Reading a nanobody interface on holo-[acyl-carrier-protein] synthase

The surface this nanobody covers combines an exposed strand, the helix that follows it, part of a second strand and a nearby helical patch. It belongs to holo-[acyl-carrier-protein] synthase from Betaproteobacteria. Every structure here is computed, and every outcome is a model's forecast of binding, with nothing measured.

Target sequence: MIFGIGTDAIEIARIEAAVTRHGERFIARILGPRERAVHARRAAQSRTRGTMYLATRFAGKEAIAKAIGLGMNAPMHWHAAEIVNTDSGKPEVVADSGLGAFLAERGLRLHVSVSDSETLALAYAVAEAV

Starting nanobody: QVQLVESGGGLVQAGGSLRLSCAASGSISNVINMGWYRQAPGKQRELVAAISSGGNTNYADSVKGRFTISRDNAKNTVYLQMNSLKPGDTAVYYCNLVKKVGNVLLAYWGQGTQVTVSS

Here is the predicted structure of the unmutated complex.
Amino acid sequence: MIFGIGTDAIEIARIEAAVTRHGERFIARILGPRERAVHARRAAQSRTRGTMYLATRFAGKEAIAKAIGLGMNAPMHWHAAEIVNTDSGKPEVVADSGLGAFLAERGLRLHVSVSDSETLALAYAVAEAV
Amino acid sequence: QVQLVESGGGLVQAGGSLRLSCAASGSISNVINMGWYRQAPGKQRELVAAISSGGNTNYADSVKGRFTISRDNAKNTVYLQMNSLKPGDTAVYYCNLVKKVGNVLLAYWGQGTQVTVSS
């Protein structure tokens, strides 16, 4: 059964402006340590690839927050959920202990999909009651 | 519940070596990966090295060729051999473990061990 769904869209230019204004502090606010490793590799390829990665994770975490009904309120926060690609290449959510307990108590599985265009990052999240 | 206990940190001169250990205990079935992250004062926590349950390794560029991650599955312990240490390697080193619990991937962190490399 579907517990909730969430979507978010963010202008890549808005993310670019935040990175220009705040630098590493903004990146570190949004991305957890696993995600920062990937971001560093993408940014080394080009600034645009780094910004697009950051934008998709920003949108993805907003979408997750909506799907679980918490918004960015504890136990949900920017580092509580890391969106990482596993060996299959599909994005998966790695939760910290607080969010993990919330999901387990409610029997929830998270699904996330992210996409981007020249100007927008898009994300969808589904909280599935299993 | 997972407990991670780091050991092996300390003070060492530049060019020296240290070996970190992280023993996992408690509910340790379905581990996906284990690894080491570090955080220097005023810096962000960064990946150092990780090893998957299948034995695949990943290293930060800054430590490739100097650090080696390995795992003892029987002891549920991961090691980080750190050679040719530099003052820039000074940080608190944190063990990390990701496992599947039911339908969720969960991350666990140790309390950290200090590594100080004197020039």

Numbering runs sequentially along each chain, without an antibody numbering scheme. At the start, the binder's CDR3 loop lies along the target's Glu92 to Ala95 strand, while its framework rests on the target's Ala28, Pro33 and Ala37. All mutations are in the binder, and each mutant is built from and compared with the incumbent, the best design so far.

Q: How does a CDR3 mutant combining p.Asn103Ile, p.Leu106Val and p.Ala107Pro fare?

A: It ranks far lower. In the incumbent, Asn103 hydrogen-bonds to the target's Arg109, Leu106 rests on the target's Gly100, and Ala107 forms a backbone hydrogen bond with the target's Ala95. The mutant has no reliable modelled pose. Isoleucine lacks a polar side chain and proline lacks a backbone NH, so either could break a bond, but the blame cannot be assigned.

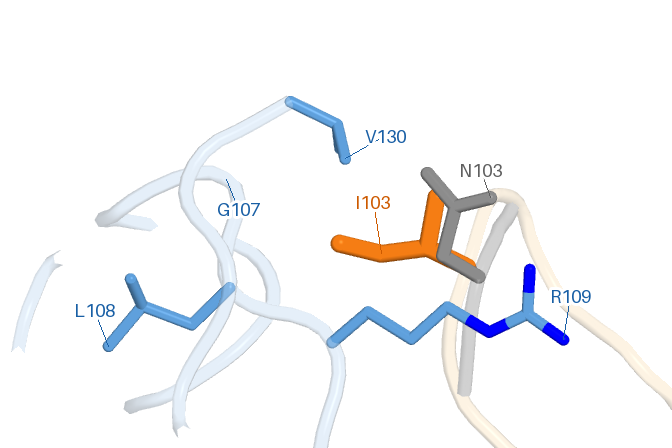
The site of p.Asn103Ile near the target's Leu108, Arg109 and Val130, with the old side chain gray, the new one orange and target residues blue. Each close-up shows one of several predicted models, with close polar atoms joined by dashes; the discussion ignores those that don't recur across predictions.

Q: What follows from p.Val104Leu, p.Leu105Phe and p.Leu106Phe together?

A: A much weaker binder is expected. The original CDR3 residues contact the target's Leu103, its Glu92 to Ala95 strand and its Gly100, respectively. With all three enlarged, the model cannot place the binder with confidence. Crowding is plausible, though no single mutation is implicated.

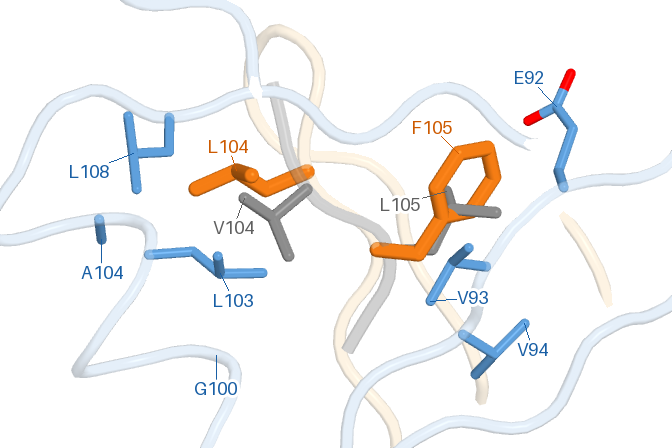
Mutations p.Leu105Phe and p.Val104Leu beside the target's Glu92, Val94, Leu103 and Ala104.

Q: What does p.Val104Met do?

A: It ranks about level with the incumbent. Valine touches the target's Leu103, and the longer, flexible methionine also reaches the target's Ala104. Meanwhile, the binder's Leu47 leaves the target's Ala37, and its Leu106 leaves the target's Gly100. Gain and loss may cancel, and valine stays.

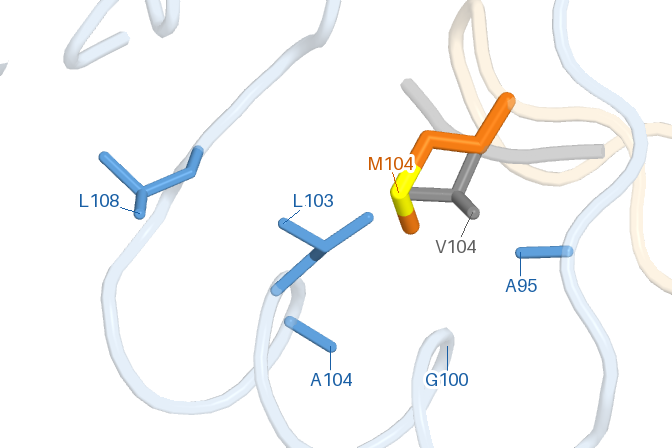
Mutation p.Val104Met with the target's Gly100, Leu103 and Ala104.

Q: How does p.Ala107Ile compare?

A: It scores far below the incumbent. Alanine pairs its backbone with the target's Ala95, whereas the isoleucine mutant yields no trustworthy pose. A branched, nonpolar side chain may fit badly where the two backbones come so close.

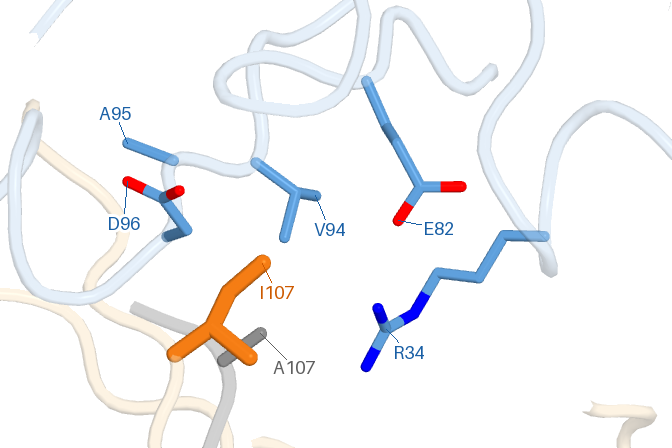
Mutation p.Ala107Ile with the target's Arg34, Glu82, Val94 and Ala95.

Q: And p.Ala107Leu?

A: This is expected to hurt badly. Again there is no dependable pose in which to look for the bond to the target's Ala95. Leucine branches farther from the backbone than isoleucine, so the shared problem is more likely nonpolar bulk than the branch point.

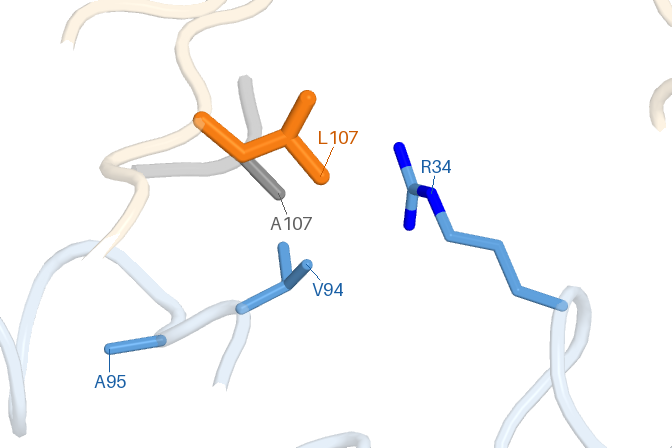
Mutation p.Ala107Leu with the target's Arg34, Val94 and Ala95.

Q: What about p.Ala107Ser?

A: It scores above the incumbent and replaces it. Serine keeps the backbone bond to the target's Ala95 and adds a hydrogen bond to the target's Arg34, which the binder's Asn96 already engages. Its hydroxyl apparently gives the arginine another partner while taking little more room than alanine.

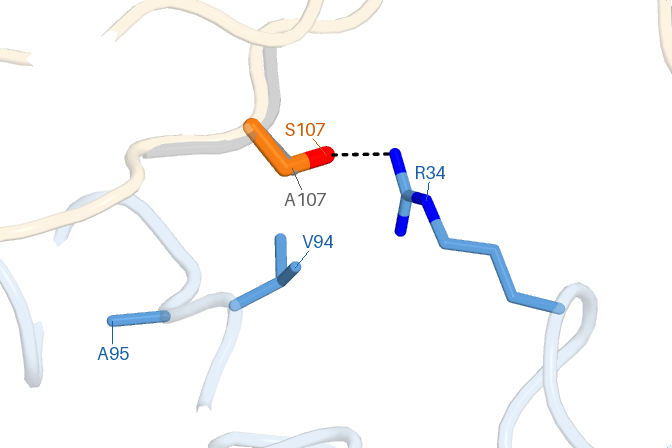
Mutation p.Ala107Ser with the target's Arg34, Val94 and Ala95.

Q: With serine in place, how does p.Ser107Arg rank?

A: Far lower. Arginine retains the backbone bond to the target's Ala95, forms a salt bridge with its Glu82, hydrogen-bonds to the backbone of its His79 and lies against its Val94 and Asp96. However, the bonds from the binder's Ser107 and Asn96 to the target's Arg34 both disappear. The incoming positive charge may displace Arg34, whose bonds seem to matter more than the new contacts.

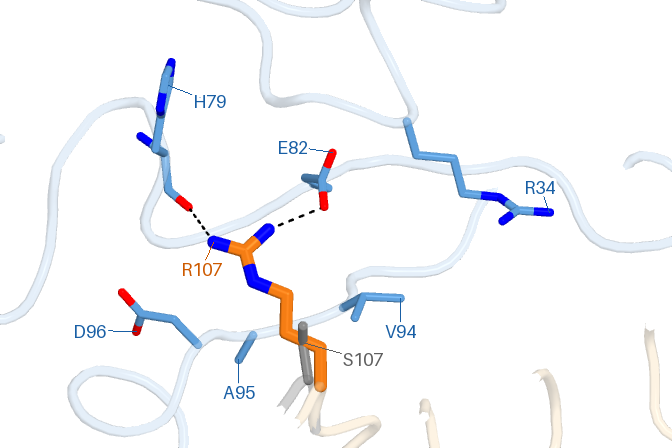
Mutation p.Ser107Arg with the target's Arg34, His79, Glu82 and Asp96.

Q: What is the effect of p.Leu105Arg?

A: Predicted binding is essentially unchanged, so leucine stays. Arginine swaps leucine's packing against the target's Glu92 for a salt bridge, while preserving the contact with its Val94 and the backbone bond to its Ala95. An exposed salt bridge often barely repays the cost of shedding water, which may explain the tie.

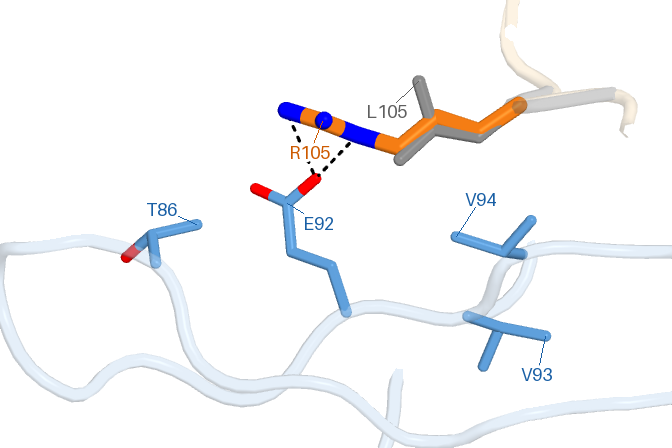
Mutation p.Leu105Arg with the target's Thr86, Glu92 and Val94.

Q: How do p.Asn96Tyr, p.Asn103Phe and p.Val104Phe perform as a set?

A: The mutant ranks well below the incumbent. Beforehand, the binder's Asn96 bonds to the target's Arg34, Asn103 leans on the target's Arg109, and Val104 meets the target's Leu103. Afterward, no pose is convincing. The aromatic rings may be too bulky, but this mutant cannot separate their effects.

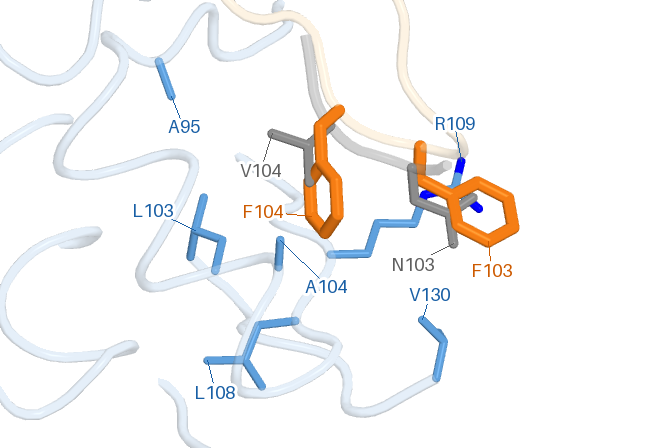
Mutations p.Val104Phe and p.Asn103Phe near the target's Leu103, Ala104, Arg109 and Val130.

Q: What happens with p.Leu105Pro?

A: It is expected to be a far weaker binder. Proline still touches the target's Val94 and keeps a backbone bond to its Ala95, necessarily through the proline carbonyl. Contact with the target's Glu92 goes, as does the packing of the binder's framework Trp109 on the target's Pro33. The rigid ring may strain the loop and shift the binder.

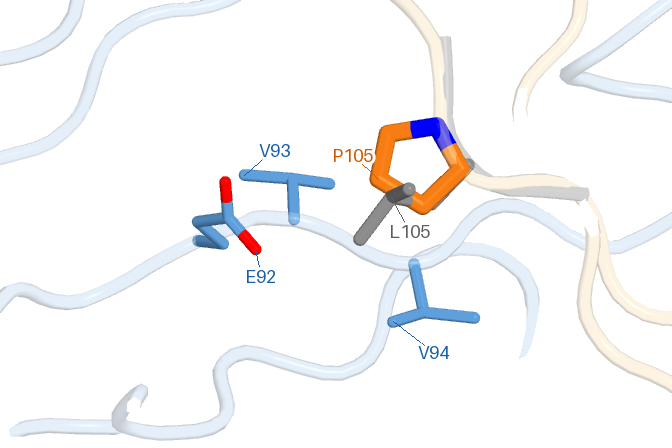
Mutation p.Leu105Pro with the target's Glu92, Val93 and Val94.

Q: Where does p.Asn96Trp rank?

A: It falls far below the incumbent. Asparagine, at the base of CDR3, hydrogen-bonds to the target's Arg34, and with tryptophan the complex cannot be modelled confidently. The large indole has no oxygen to accept that bond and probably crowds the site.

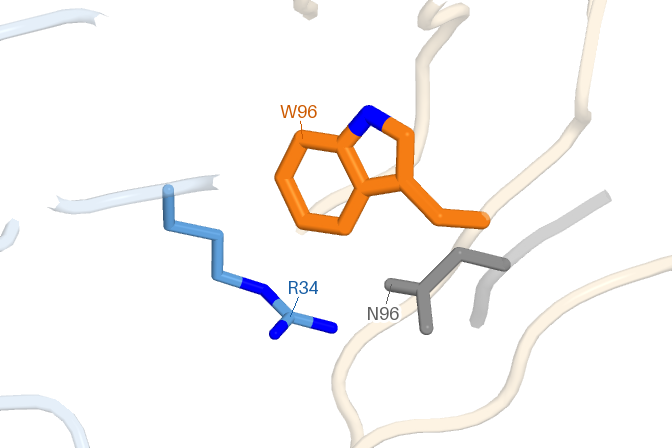
Mutation p.Asn96Trp beside the target's Arg34.

Q: What does the model make of p.Val98Asp?

A: It expects this to hurt greatly. The binder's Val98, in CDR3, sits against the target's Val94, and the aspartate mutant has no reliable pose. Pressing a charge against a nonpolar side chain is a likely cost, even with the target's Arg34 in the neighbourhood.

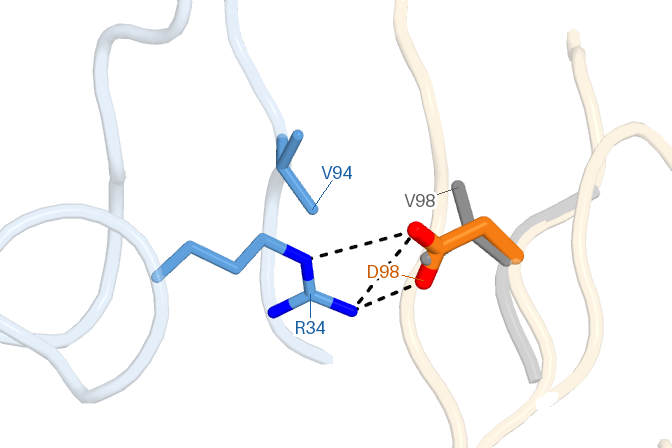
Mutation p.Val98Asp with the target's Arg34 and Val94.

Q: How does p.Ser107Tyr fare?

A: It scores far below the incumbent. Serine bonds to the target's Arg34 and Ala95, while tyrosine leaves the binder's placement uncertain. Both have a hydroxyl, but tyrosine carries it at the end of a long ring, so compactness appears to matter as well.

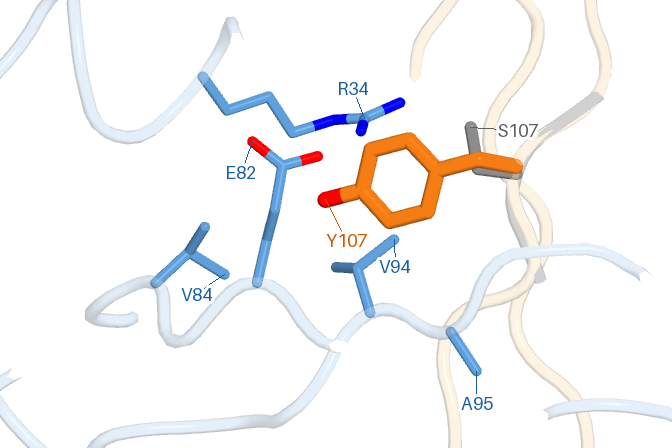
Mutation p.Ser107Tyr laid onto the earlier design's pose, with the target's Arg34, Glu82, Val84 and Val94.

Q: What comes of combining p.Val98Gln, p.Asn103Val and p.Ser107Arg?

A: Much weaker binding is predicted. The original residues contact the target's Val94, its Arg109, and its Arg34 and Ala95, respectively, and no credible pose emerges to show what remains. Since p.Ser107Arg ranks far lower alone, it could suffice here, leaving the other two mutations unjudged.

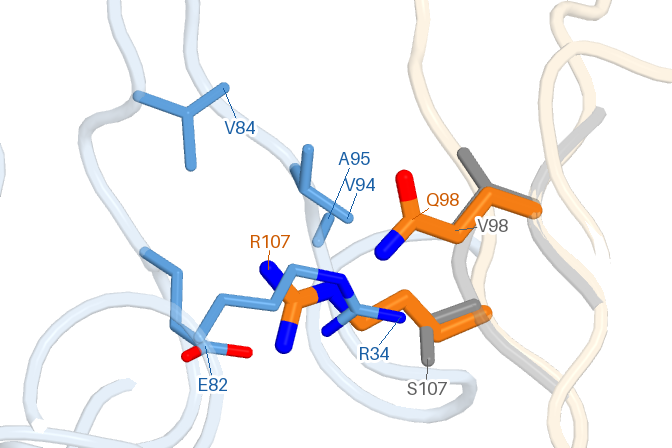
Mutations p.Ser107Arg and p.Val98Gln laid onto the earlier design's pose, with the target's Arg34, Glu82 and Val94.

Q: How does p.Leu105Ile compare?

A: It ranks higher and becomes the incumbent. Like leucine, isoleucine packs against the target's Glu92 and Val94 and forms a backbone bond with its Ala95, so the contacts do not explain the gain. One possibility is that its beta-branched side chain favors the extended shape needed to pair with a strand.

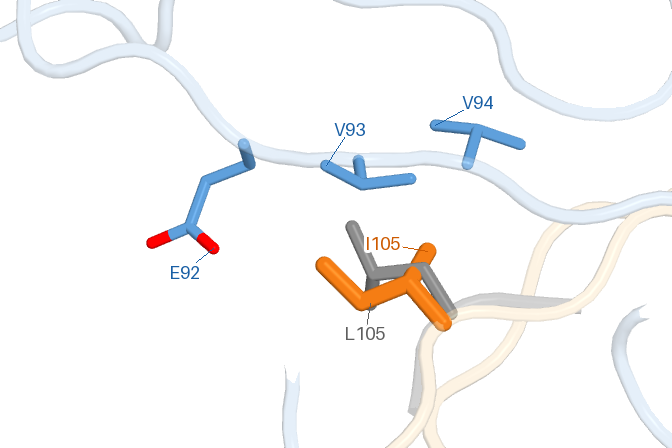
Mutation p.Leu105Ile with the target's Glu92, Val93 and Val94.

Q: What does p.Asn96Tyr do on its own?

A: It scores far below the incumbent. Where asparagine hydrogen-bonds to the target's Arg34, tyrosine only grazes it, and the binder's Ser107 loses its bond to Arg34 too. As with p.Ser107Arg, enlarging one partner of this arginine costs both bonds, suggesting that they work as a unit.

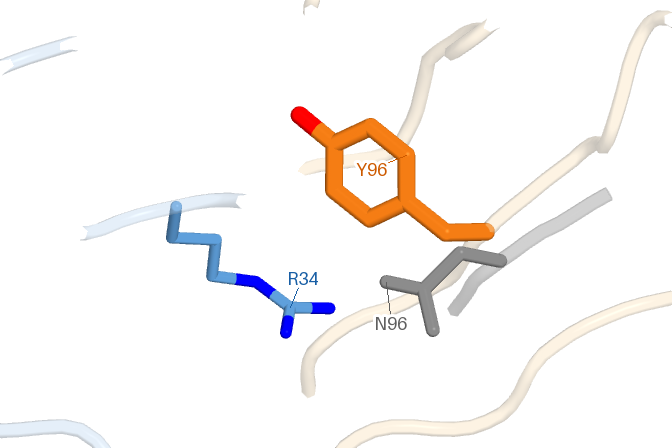
Mutation p.Asn96Tyr beside the target's Arg34.

Q: What results from p.Asn58Glu, p.Lys100Arg and p.Leu106Ile together?

A: The mutant is expected to be a stronger binder, and all three mutations are kept. In CDR2, Asn58 only brushes the target's Arg41, and glutamate makes no lasting contact. Neither lysine nor arginine at CDR3 position 100 holds on to the target. Ile106 keeps leucine's contact with the target's Gly100 but loses that with its Ala95, and the binder's Tyr108 now settles against the target's Ser97. The loop may be seated better, but no mutation can be credited alone.

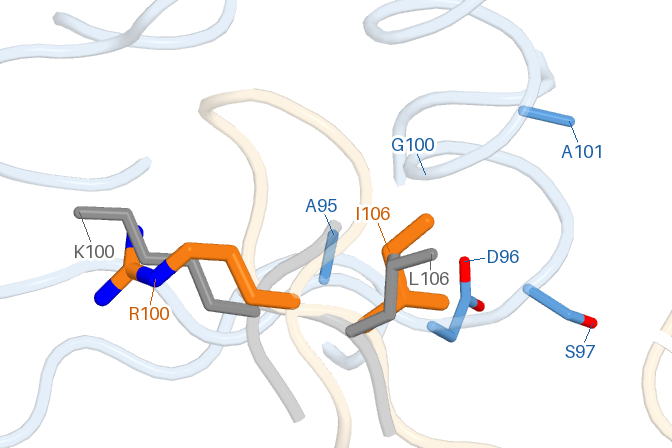
Mutations p.Leu106Ile and p.Lys100Arg with the target's Ala95, Ser97, Gly100 and Ala101.

That mutant is the best design overall. It carries p.Asn58Glu, p.Lys100Arg, p.Leu105Ile, p.Leu106Ile and p.Ala107Ser, ranks far above the starting nanobody, and has a confidently predicted interface.

Final nanobody: QVQLVESGGGLVQAGGSLRLSCAASGSISNVINMGWYRQAPGKQRELVAAISSGGNTEYADSVKGRFTISRDNAKNTVYLQMNSLKPGDTAVYYCNLVKRVGNVIISYWGQGTQVTVSS

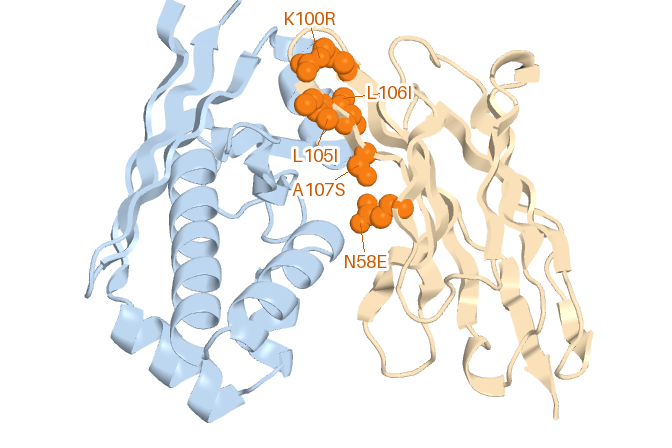
The whole final complex, with the target pale blue, the binder pale orange and side chains that differ from the start as orange spheres.

The predictions favor a CDR3 that lies backbone to backbone along this target, with the binder's Ile105 bonded to the target's Ala95 and its Ser107 bonded to the target's Ala95 and Ser97. They also favor compact polar partners for the target's Arg34, namely the binder's Asn96 and Ser107. At binder position 105, over the target's Val94, isoleucine ranks above leucine, and arginine only matches leucine.

Around this core, the binder's Val104 covers the target's Leu103 and Ala104, with methionine tolerated in an earlier design. The binder's Ile106, Tyr108 and Asn103 meet the target's Gly100, Ser97 and Arg109, respectively. Framework residues Tyr37, Arg45 and Trp109 pack around the target's Pro33, while Gln44 and the Arg45 backbone engage the target's Arg36, although none of these framework positions is tested by mutation.

The predictions disfavor aromatic rings at binder position 96, aspartate at 98, proline at 105, and large side chains at 107, whether nonpolar, aromatic or charged. Above all, they favor keeping the hydrogen bonds to the target's Arg34 over trading them for new contacts elsewhere.